# Shaping a nanobody against a DUF4440 protein

A site that mixes oily and charged side chains poses a chemical problem: a binder must cover the nonpolar surface without stripping water from charges it cannot pair. The DUF4440 domain-containing protein from Actinomycetes presents such a site, with a hydrophobic pocket, a helix bearing both acidic and basic residues, and an adjoining patch of strands.

Target sequence: MTEQMESVDLALEAGQLPGVFARAYNSGSSTAVERLFDQEAIFIAEPGFALSGTELSRSVEETVAKGVPLTATPRHTYVTGDIALLIVDWAMDGTGRDGTPVKVHGTSTDVARRGPDGVWRYLIDSPNGTA

Starting nanobody: EVKLVESGGGLVQPGGSLRLSCAASGGSFSDYTMGWYRQTPGKQRDLVADINSKGKALYGDSVKGRFTISRDNTKNTVYLQMNSLKPEDTAVYYCARIDYLMFGDPGEPLAYWGQGTQVTVSS

The predicted pose of the binder on its target:
Amino acid sequence: MTEQMESVDLALEAGQLPGVFARAYNSGSSTAVERLFDQEAIFIAEPGFALSGTELSRSVEETVAKGVPLTATPRHTYVTGDIALLIVDWAMDGTGRDGTPVKVHGTSTDVARRGPDGVWRYLIDSPNGTA
Amino acid sequence: EVKLVESGGGLVQPGGSLRLSCAASGGSFSDYTMGWYRQTPGKQRDLVADINSKGKALYGDSVKGRFTISRDNTKNTVYLQMNSLKPEDTAVYYCARIDYLMFGDPGEPLAYWGQGTQVTVSS
Repeated sequence: MTEQMESVDLALEAGQLPGVFARAYNSGSSTAVERLFDQEAIFIAEPGFALSGTELSRSVEETVAKGVPLTATPRHTYVTGDIALLIVDWAMDGTGRDGTPVKVHGTSTDVARRGPDGVWRYLIDSPNGTA
Repeated sequence: EVKLVESGGGLVQPGGSLRLSCAASGGSFSDYTMGWYRQTPGKQRDLVADINSKGKALYGDSVKGRFTISRDNTKNTVYLQMNSLKPEDTAVYYCARIDYLMFGDPGEPLAYWGQGTQVTVSS
């Protein structure tokens, strides 16, 4: 299966969400990434600094614009009803669009929620939650 | 270390204008989003406006059309022109340098904040 055709790729199972996110991000589409967030989503940029709504959209746009390749490897997925806890090992290892080399990694602790359309989206995105 | 110093706050009558300035030092300026947040006692800081490295601005709904954010990368300074001020604009205004990256290094803060400048709008 080739991933080049999934510009509007969505997660029907909670465990798929990290892979769908990485593909959307690596495609360079901030719109595709934004669709993966619940309307009530928060992004924990750091303790005491959470972003939502318009600020979350700005964060997506800025991250996609940097364009550093992302890998996301699901470690654990725990599901109860319409809520999932995702533990994901991620890495950015490569050169951004400005030519700046980047090599960072972390482990996210994310909450996803299944919407009425059956699609899982991030509700709490905490990329460095174990730090 | 990144240092942000706000100025230009004060007391103004409803309908008046103020211009806030924020001078940045101790780090890169032109590659980062610069912004203004405001806070009233007992409430969280709210986005007023930000402006990215390419000059694209974003405004909070309550200030759109009345406030204008701008930046001068040669002076490492960001400005907030506040027109048609209302009593509800009364707050401490904070300058911020924000790295809006979702996958940042855990050892680096994503936001740096100034000490704040008081704006008071009252008749």

Residues are numbered sequentially along each chain, without an antibody numbering scheme. All structures and binding effects described here come from computation rather than experiment. Each candidate is made from, and compared with, the working design, meaning the best design so far.

## CDR3 at the strands and pocket

The first candidate carries L110F in the binder's CDR3 loop. The leucine rests against target A45 and makes a backbone hydrogen bond to target E46. The candidate is predicted to bind more tightly and becomes the working design.

The phenylalanine keeps that bond and spreads across target A45, E46, F49 and L51, probably covering the strands better. Elsewhere, binder T33 gains a hydrogen bond to target E62, while binder Y100 loses its backbone bond to target T63 and binder A111 leaves target F49.

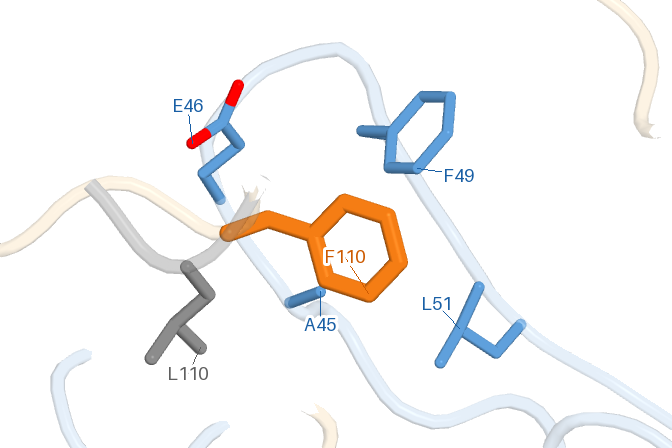
L110F beside target A45, E46, F49 and L51, with the old side chain gray, the new one orange and target residues blue. Only one of the repeated predictions is pictured each time, with dashes for its possible hydrogen bonds; the text goes by what most predictions agree on, which may be fewer bonds.

G104L replaces a glycine whose backbone hydrogen-bonds to target N128. The mutation is predicted to be harmless but brings no gain, so it is not kept. The bond persists and binder D105 now touches target V104, but the leucine side chain apparently finds nothing to hold.

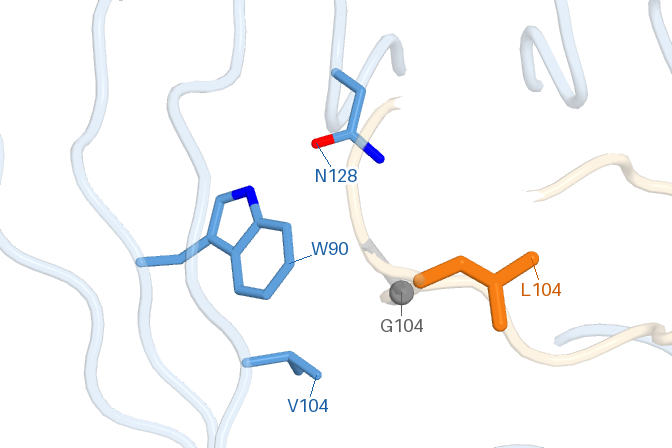
G104L with target W90, V104 and N128.

Y100N + F103M alters two aromatic residues. The tyrosine lies along target L51, R58, S59 and E62, and the phenylalanine occupies the pocket formed by target F21, T63, L70, W90, M92 and P127. The modelled interface deteriorates, and the pair is dropped.

The asparagine has no lasting contact, the methionine misses target T63 and P127, and hydrogen bonds to target E62 and N128 disappear. New framework contacts with target G48 seem insufficient to repay these losses, although either mutation could be responsible.

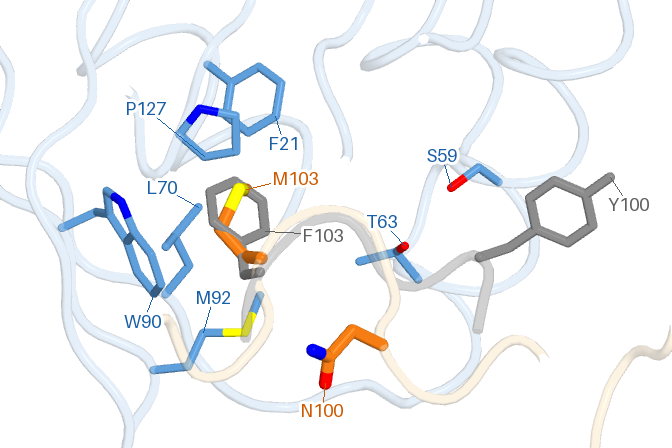
Y100N + F103M with target F21, S59, T63, L70, W90, M92 and P127.

## The charged helix and its flanks

In N52R + F110G, a CDR2 asparagine that only grazes target R58 and E62 changes together with the ring covering the strands. This candidate is inferior by the score and is set aside.

The arginine forms a salt bridge with target E55, touches target F49 and bonds to the backbone of target A50, but the glycine holds no steady contact. The new charge pair probably cannot make up for the missing ring.

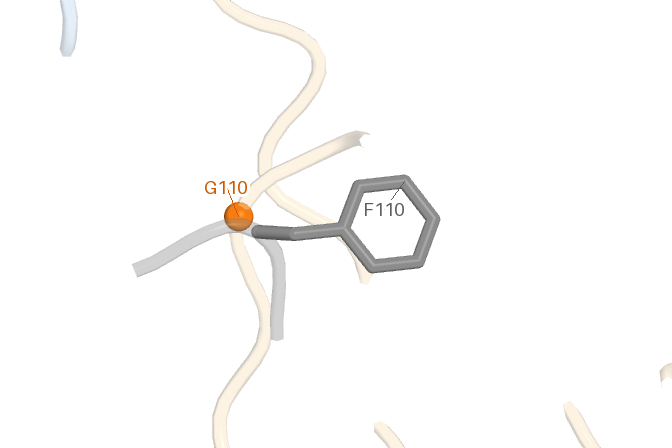
F110G, with the old binder overlaid on the new pose and no target residue near enough to draw.

T33R + L101Y changes the CDR1 threonine bonded to target E62 and a CDR3 leucine lying against target T63 and K66. The result is predicted to bind far more weakly, so neither is retained.

The tyrosine additionally reaches target M92, and the arginine pairs with target E62. However, the arginine also approaches target R58, binder D99 sits near target E62, and binder Y100 loses target R58. Repulsion between like charges is a plausible cause, though the mutations are not separated here.

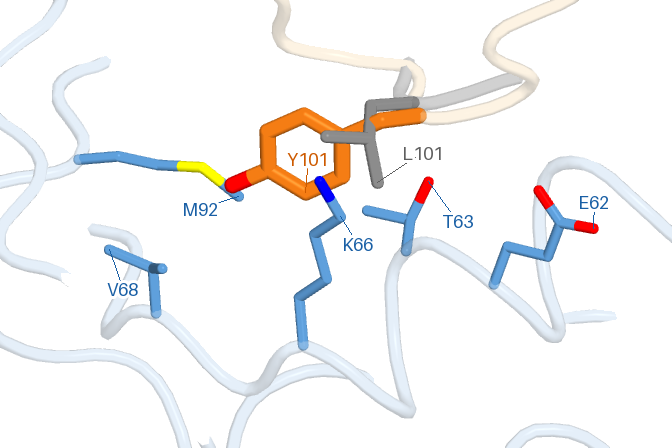
L101Y with target E62, T63, K66, V68 and M92.

A57P + L58I alters neighbours in CDR2, where the alanine brushes target R58 and the leucine meets target T54. The modelled interface improves, and both mutations enter the working design.

The proline remains peripheral, while the isoleucine touches both target T54 and R58. Binder N52 also settles against target R58, and binder Y100 against target E55. Proline and β-branched isoleucine both restrict the backbone, so together they may seat this segment better on the helix.

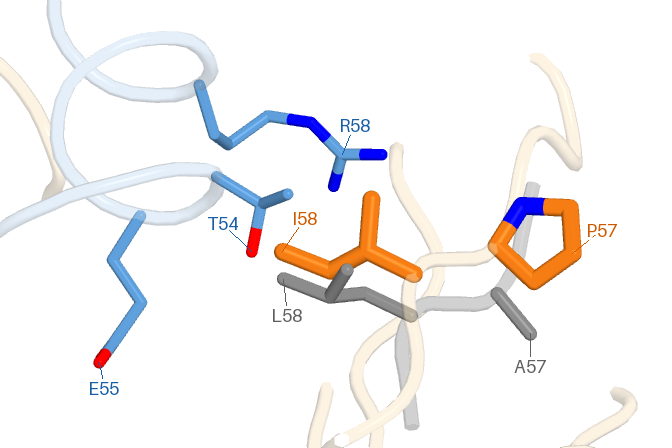
A57P + L58I beside target T54, E55 and R58.

I58E + F110L replaces that isoleucine, which spans target T54 and R58, and the phenylalanine over the strands. The combination is predicted to be very harmful and is discarded.

The glutamate makes a salt bridge with target R58, but binder N52 and K56 lose their hold on that arginine. The leucine retains only target A45. Since leucine here was already less favorable than phenylalanine, it likely explains part of the loss, and disturbed CDR2 contacts may add to it.

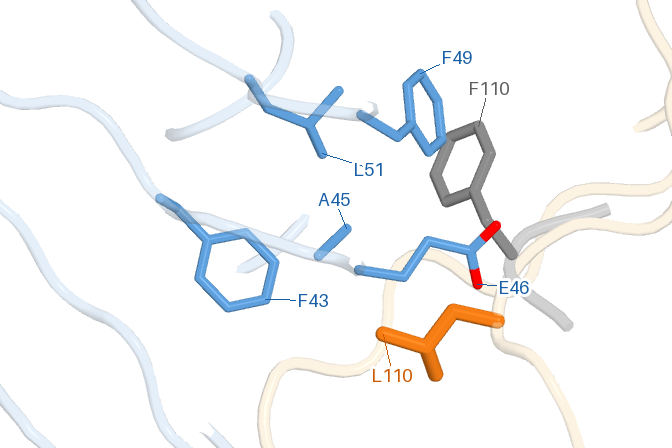
F110L with target F43, A45, E46, F49 and L51.

Next comes K56W + Y100N. The lysine makes a backbone hydrogen bond to target R58, while the tyrosine covers target L51, E55, R58, S59 and E62 and has a backbone bond to that serine. The candidate is about level by the score, and the working design stands.

Both backbone bonds survive, the asparagine hydrogen-bonds to target E62 as binder T33 lets go, and binder I98 and A111 meet target F49. The tyrosine thus seems replaceable in this setting, perhaps because other contacts compensate.

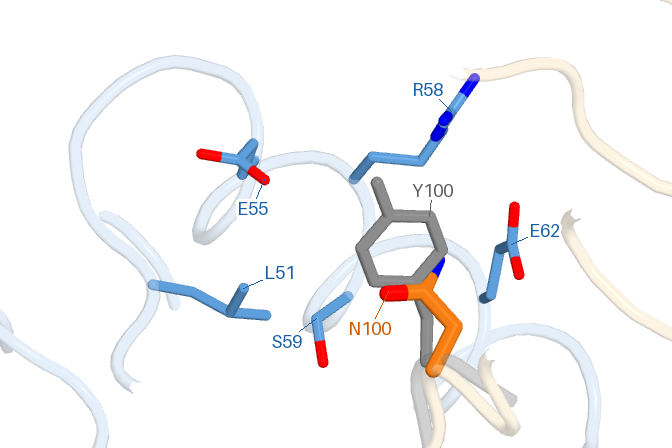
Y100N with target L51, E55, R58, S59 and E62.

## The pocket and its rim

F103L changes only the ring seated in the target's hydrophobic pocket. This candidate is predicted to bind more weakly, so phenylalanine stays.

Leucine still reaches target F21, L70, W90, M92 and P127, but loses target T63. Taken with the earlier methionine candidate, this suggests that hydrophobicity alone is insufficient: a large, flat ring probably fills the aromatic-lined cavity better.

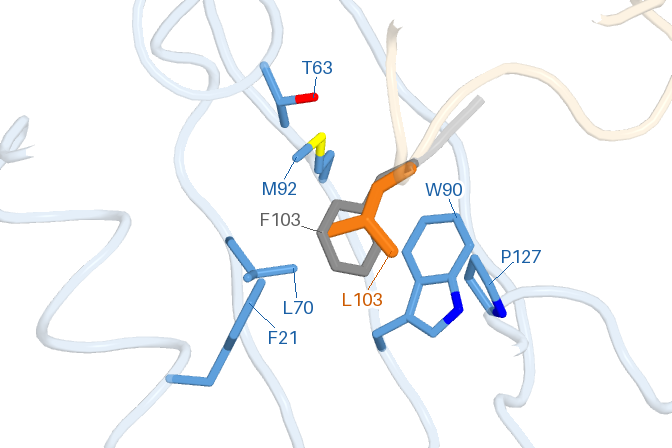
F103L among target F21, T63, L70, W90, M92 and P127.

L101F + P106L acts on the rim, where the leucine touches target T63 and K66 and the proline touches target N128 and A131. The modelled interface neither improves nor deteriorates appreciably, and the pair is not adopted.

Both positions keep their partners. The phenylalanine adds target M92 while binder M102 loses target F37, so the extra bulk may simply trade one contact for another.

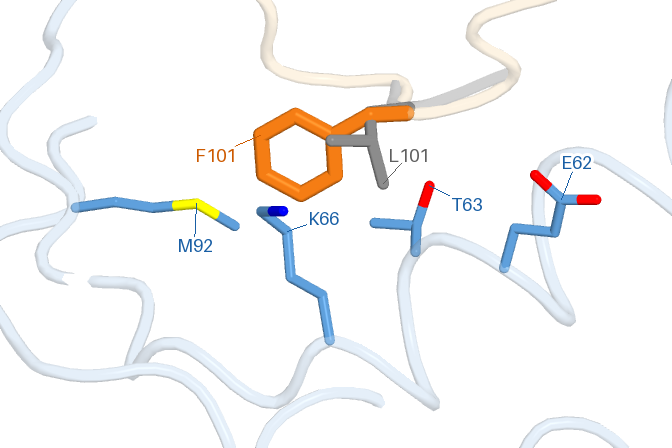
L101F with target E62, T63, K66 and M92.

D99N + G104R replaces an aspartate with no stable target contact and the glycine bonded through its backbone to target N128. Superior by the score, this candidate becomes the working design.

The arginine preserves that bond, forms a salt bridge with target E46 and hydrogen-bonds to the backbone of target A45. These interactions, unavailable to the leucine tried earlier, are a likely source of the gain. The asparagine makes no steady contact, but removing a negative charge near an acidic surface could also contribute.

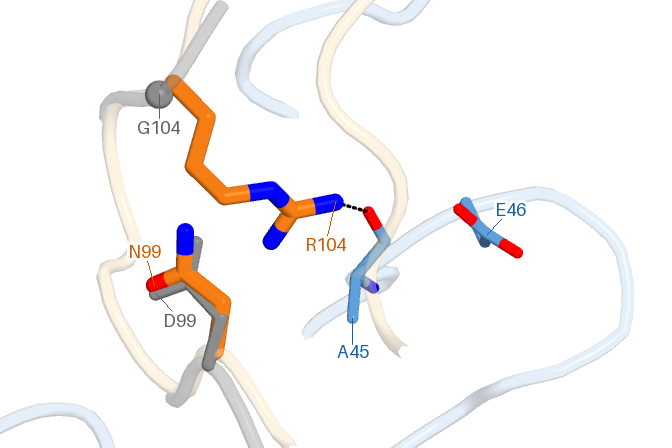
D99N + G104R with target A45 and E46.

## Across the helix and strands

N52F + P106G changes the asparagine resting on target R58 and the proline against target N128 and A131. The modelled interface deteriorates sharply, and both original residues stay.

The phenylalanine contacts target R58 and E62, whereas the glycine scarcely reaches target N128. Glycine may loosen CDR3, or the ring may shield charged groups from water; the pairing leaves the cause unresolved.

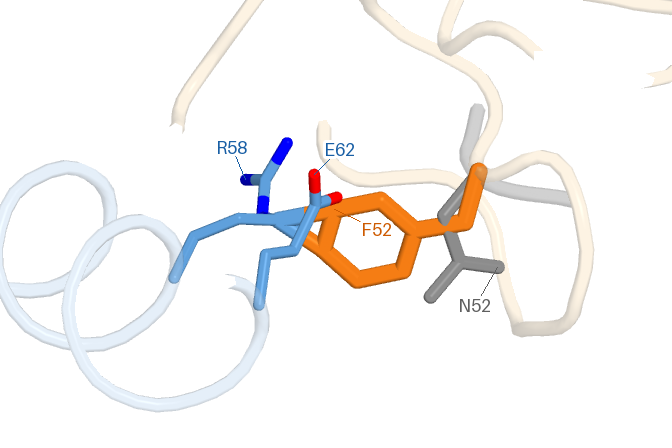
N52F beside target R58 and E62.

D50S replaces a CDR2 aspartate that forms a salt bridge with target R58. The mutation is predicted to be harmless, though without a gain it is not carried forward.

The serine has no lasting partner, but binder Q44 now engages target F49 and A50, and binder I58 touches target E55. These contacts may compensate, or the salt bridge may be worth little once the cost of shedding water is paid.

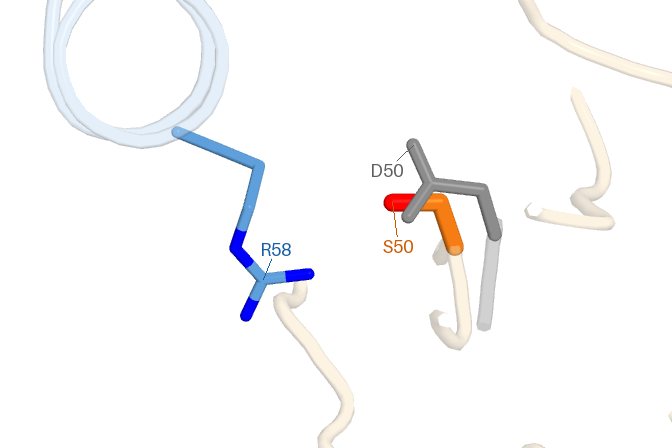
D50S beside target R58.

R104G + F110L returns two positions to their starting residues. Both the arginine and the phenylalanine engage target A45 and E46, and the ring extends to target F49 and L51. The candidate is predicted to bind much more weakly and is rejected.

The glycine only skims target W90, V104 and N128, and the leucine touches target A45 alone. Neither holds target E46, which supports the inference that these strands are an important anchor.

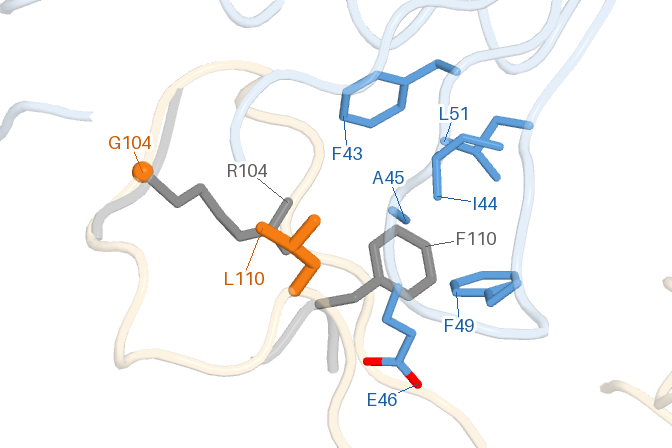
R104G + F110L with target F43, I44, A45, E46, F49 and L51.

T33S + S53A trims the threonine bonded to target E62 and a serine with no regular target partner. Predicted binding is essentially unchanged, and the working design remains. Binder S33 keeps the hydrogen bond, suggesting that the threonine's methyl group matters little, and the alanine stays out of contact.

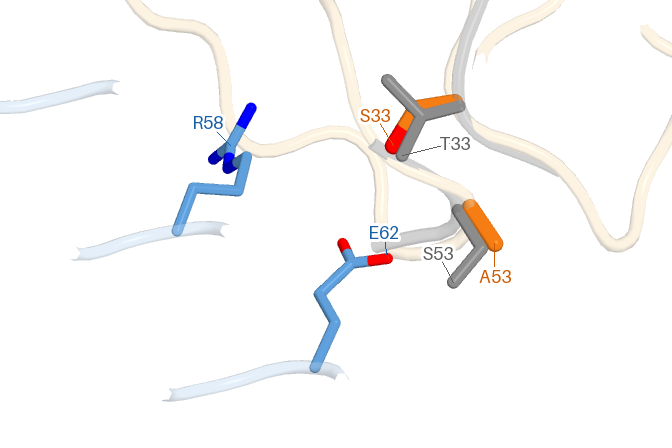
T33S + S53A with target R58 and E62.

## The whole interface

The best design overall carries A57P + L58I + D99N + G104R + L110F. It is far superior to the starting nanobody by the score, and its interface is predicted with confidence.

Final nanobody: EVKLVESGGGLVQPGGSLRLSCAASGGSFSDYTMGWYRQTPGKQRDLVADINSKGKPIYGDSVKGRFTISRDNTKNTVYLQMNSLKPEDTAVYYCARINYLMFRDPGEPFAYWGQGTQVTVSS

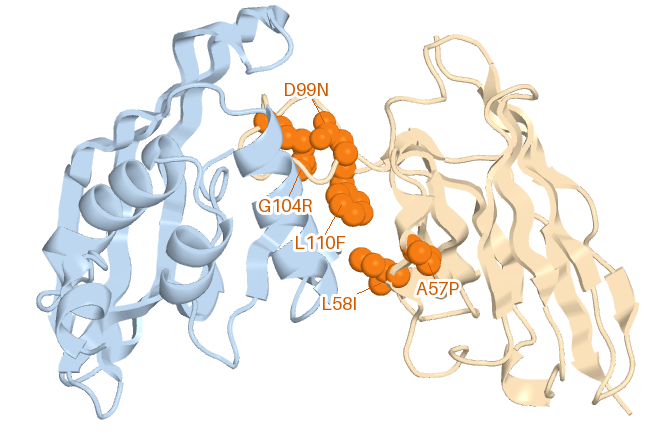
The final complex, with the target pale blue, the binder pale orange and side chains that differ from the start as orange spheres.

The predictions favor an interface carried mainly by CDR3, with an aromatic ring at binder position 103 to fill the pocket and another at 110 to cover the strands. Single mutations support both choices. Binder M102, never varied, lies among target F37, F43, S59, V60 and T63. Also favored, though only as pairs, are binder R104 with N99, the arginine reaching target E46, and binder P57 with I58 beside target T54 and R58.

There appears to be latitude at binder positions 50, 53, 56, 100 and 101, and a small hydroxyl side chain suits position 33. The predictions disfavor shrinking the rings at 103 and 110. Less certainly, because each came with another mutation, they disfavor arginine at binder position 33, bulky residues at 52, glutamate at 58 and glycine at 106. No candidate that adds a salt bridge to the charged helix is predicted to be helpful, so close packing and modest polar groups look the better choice there.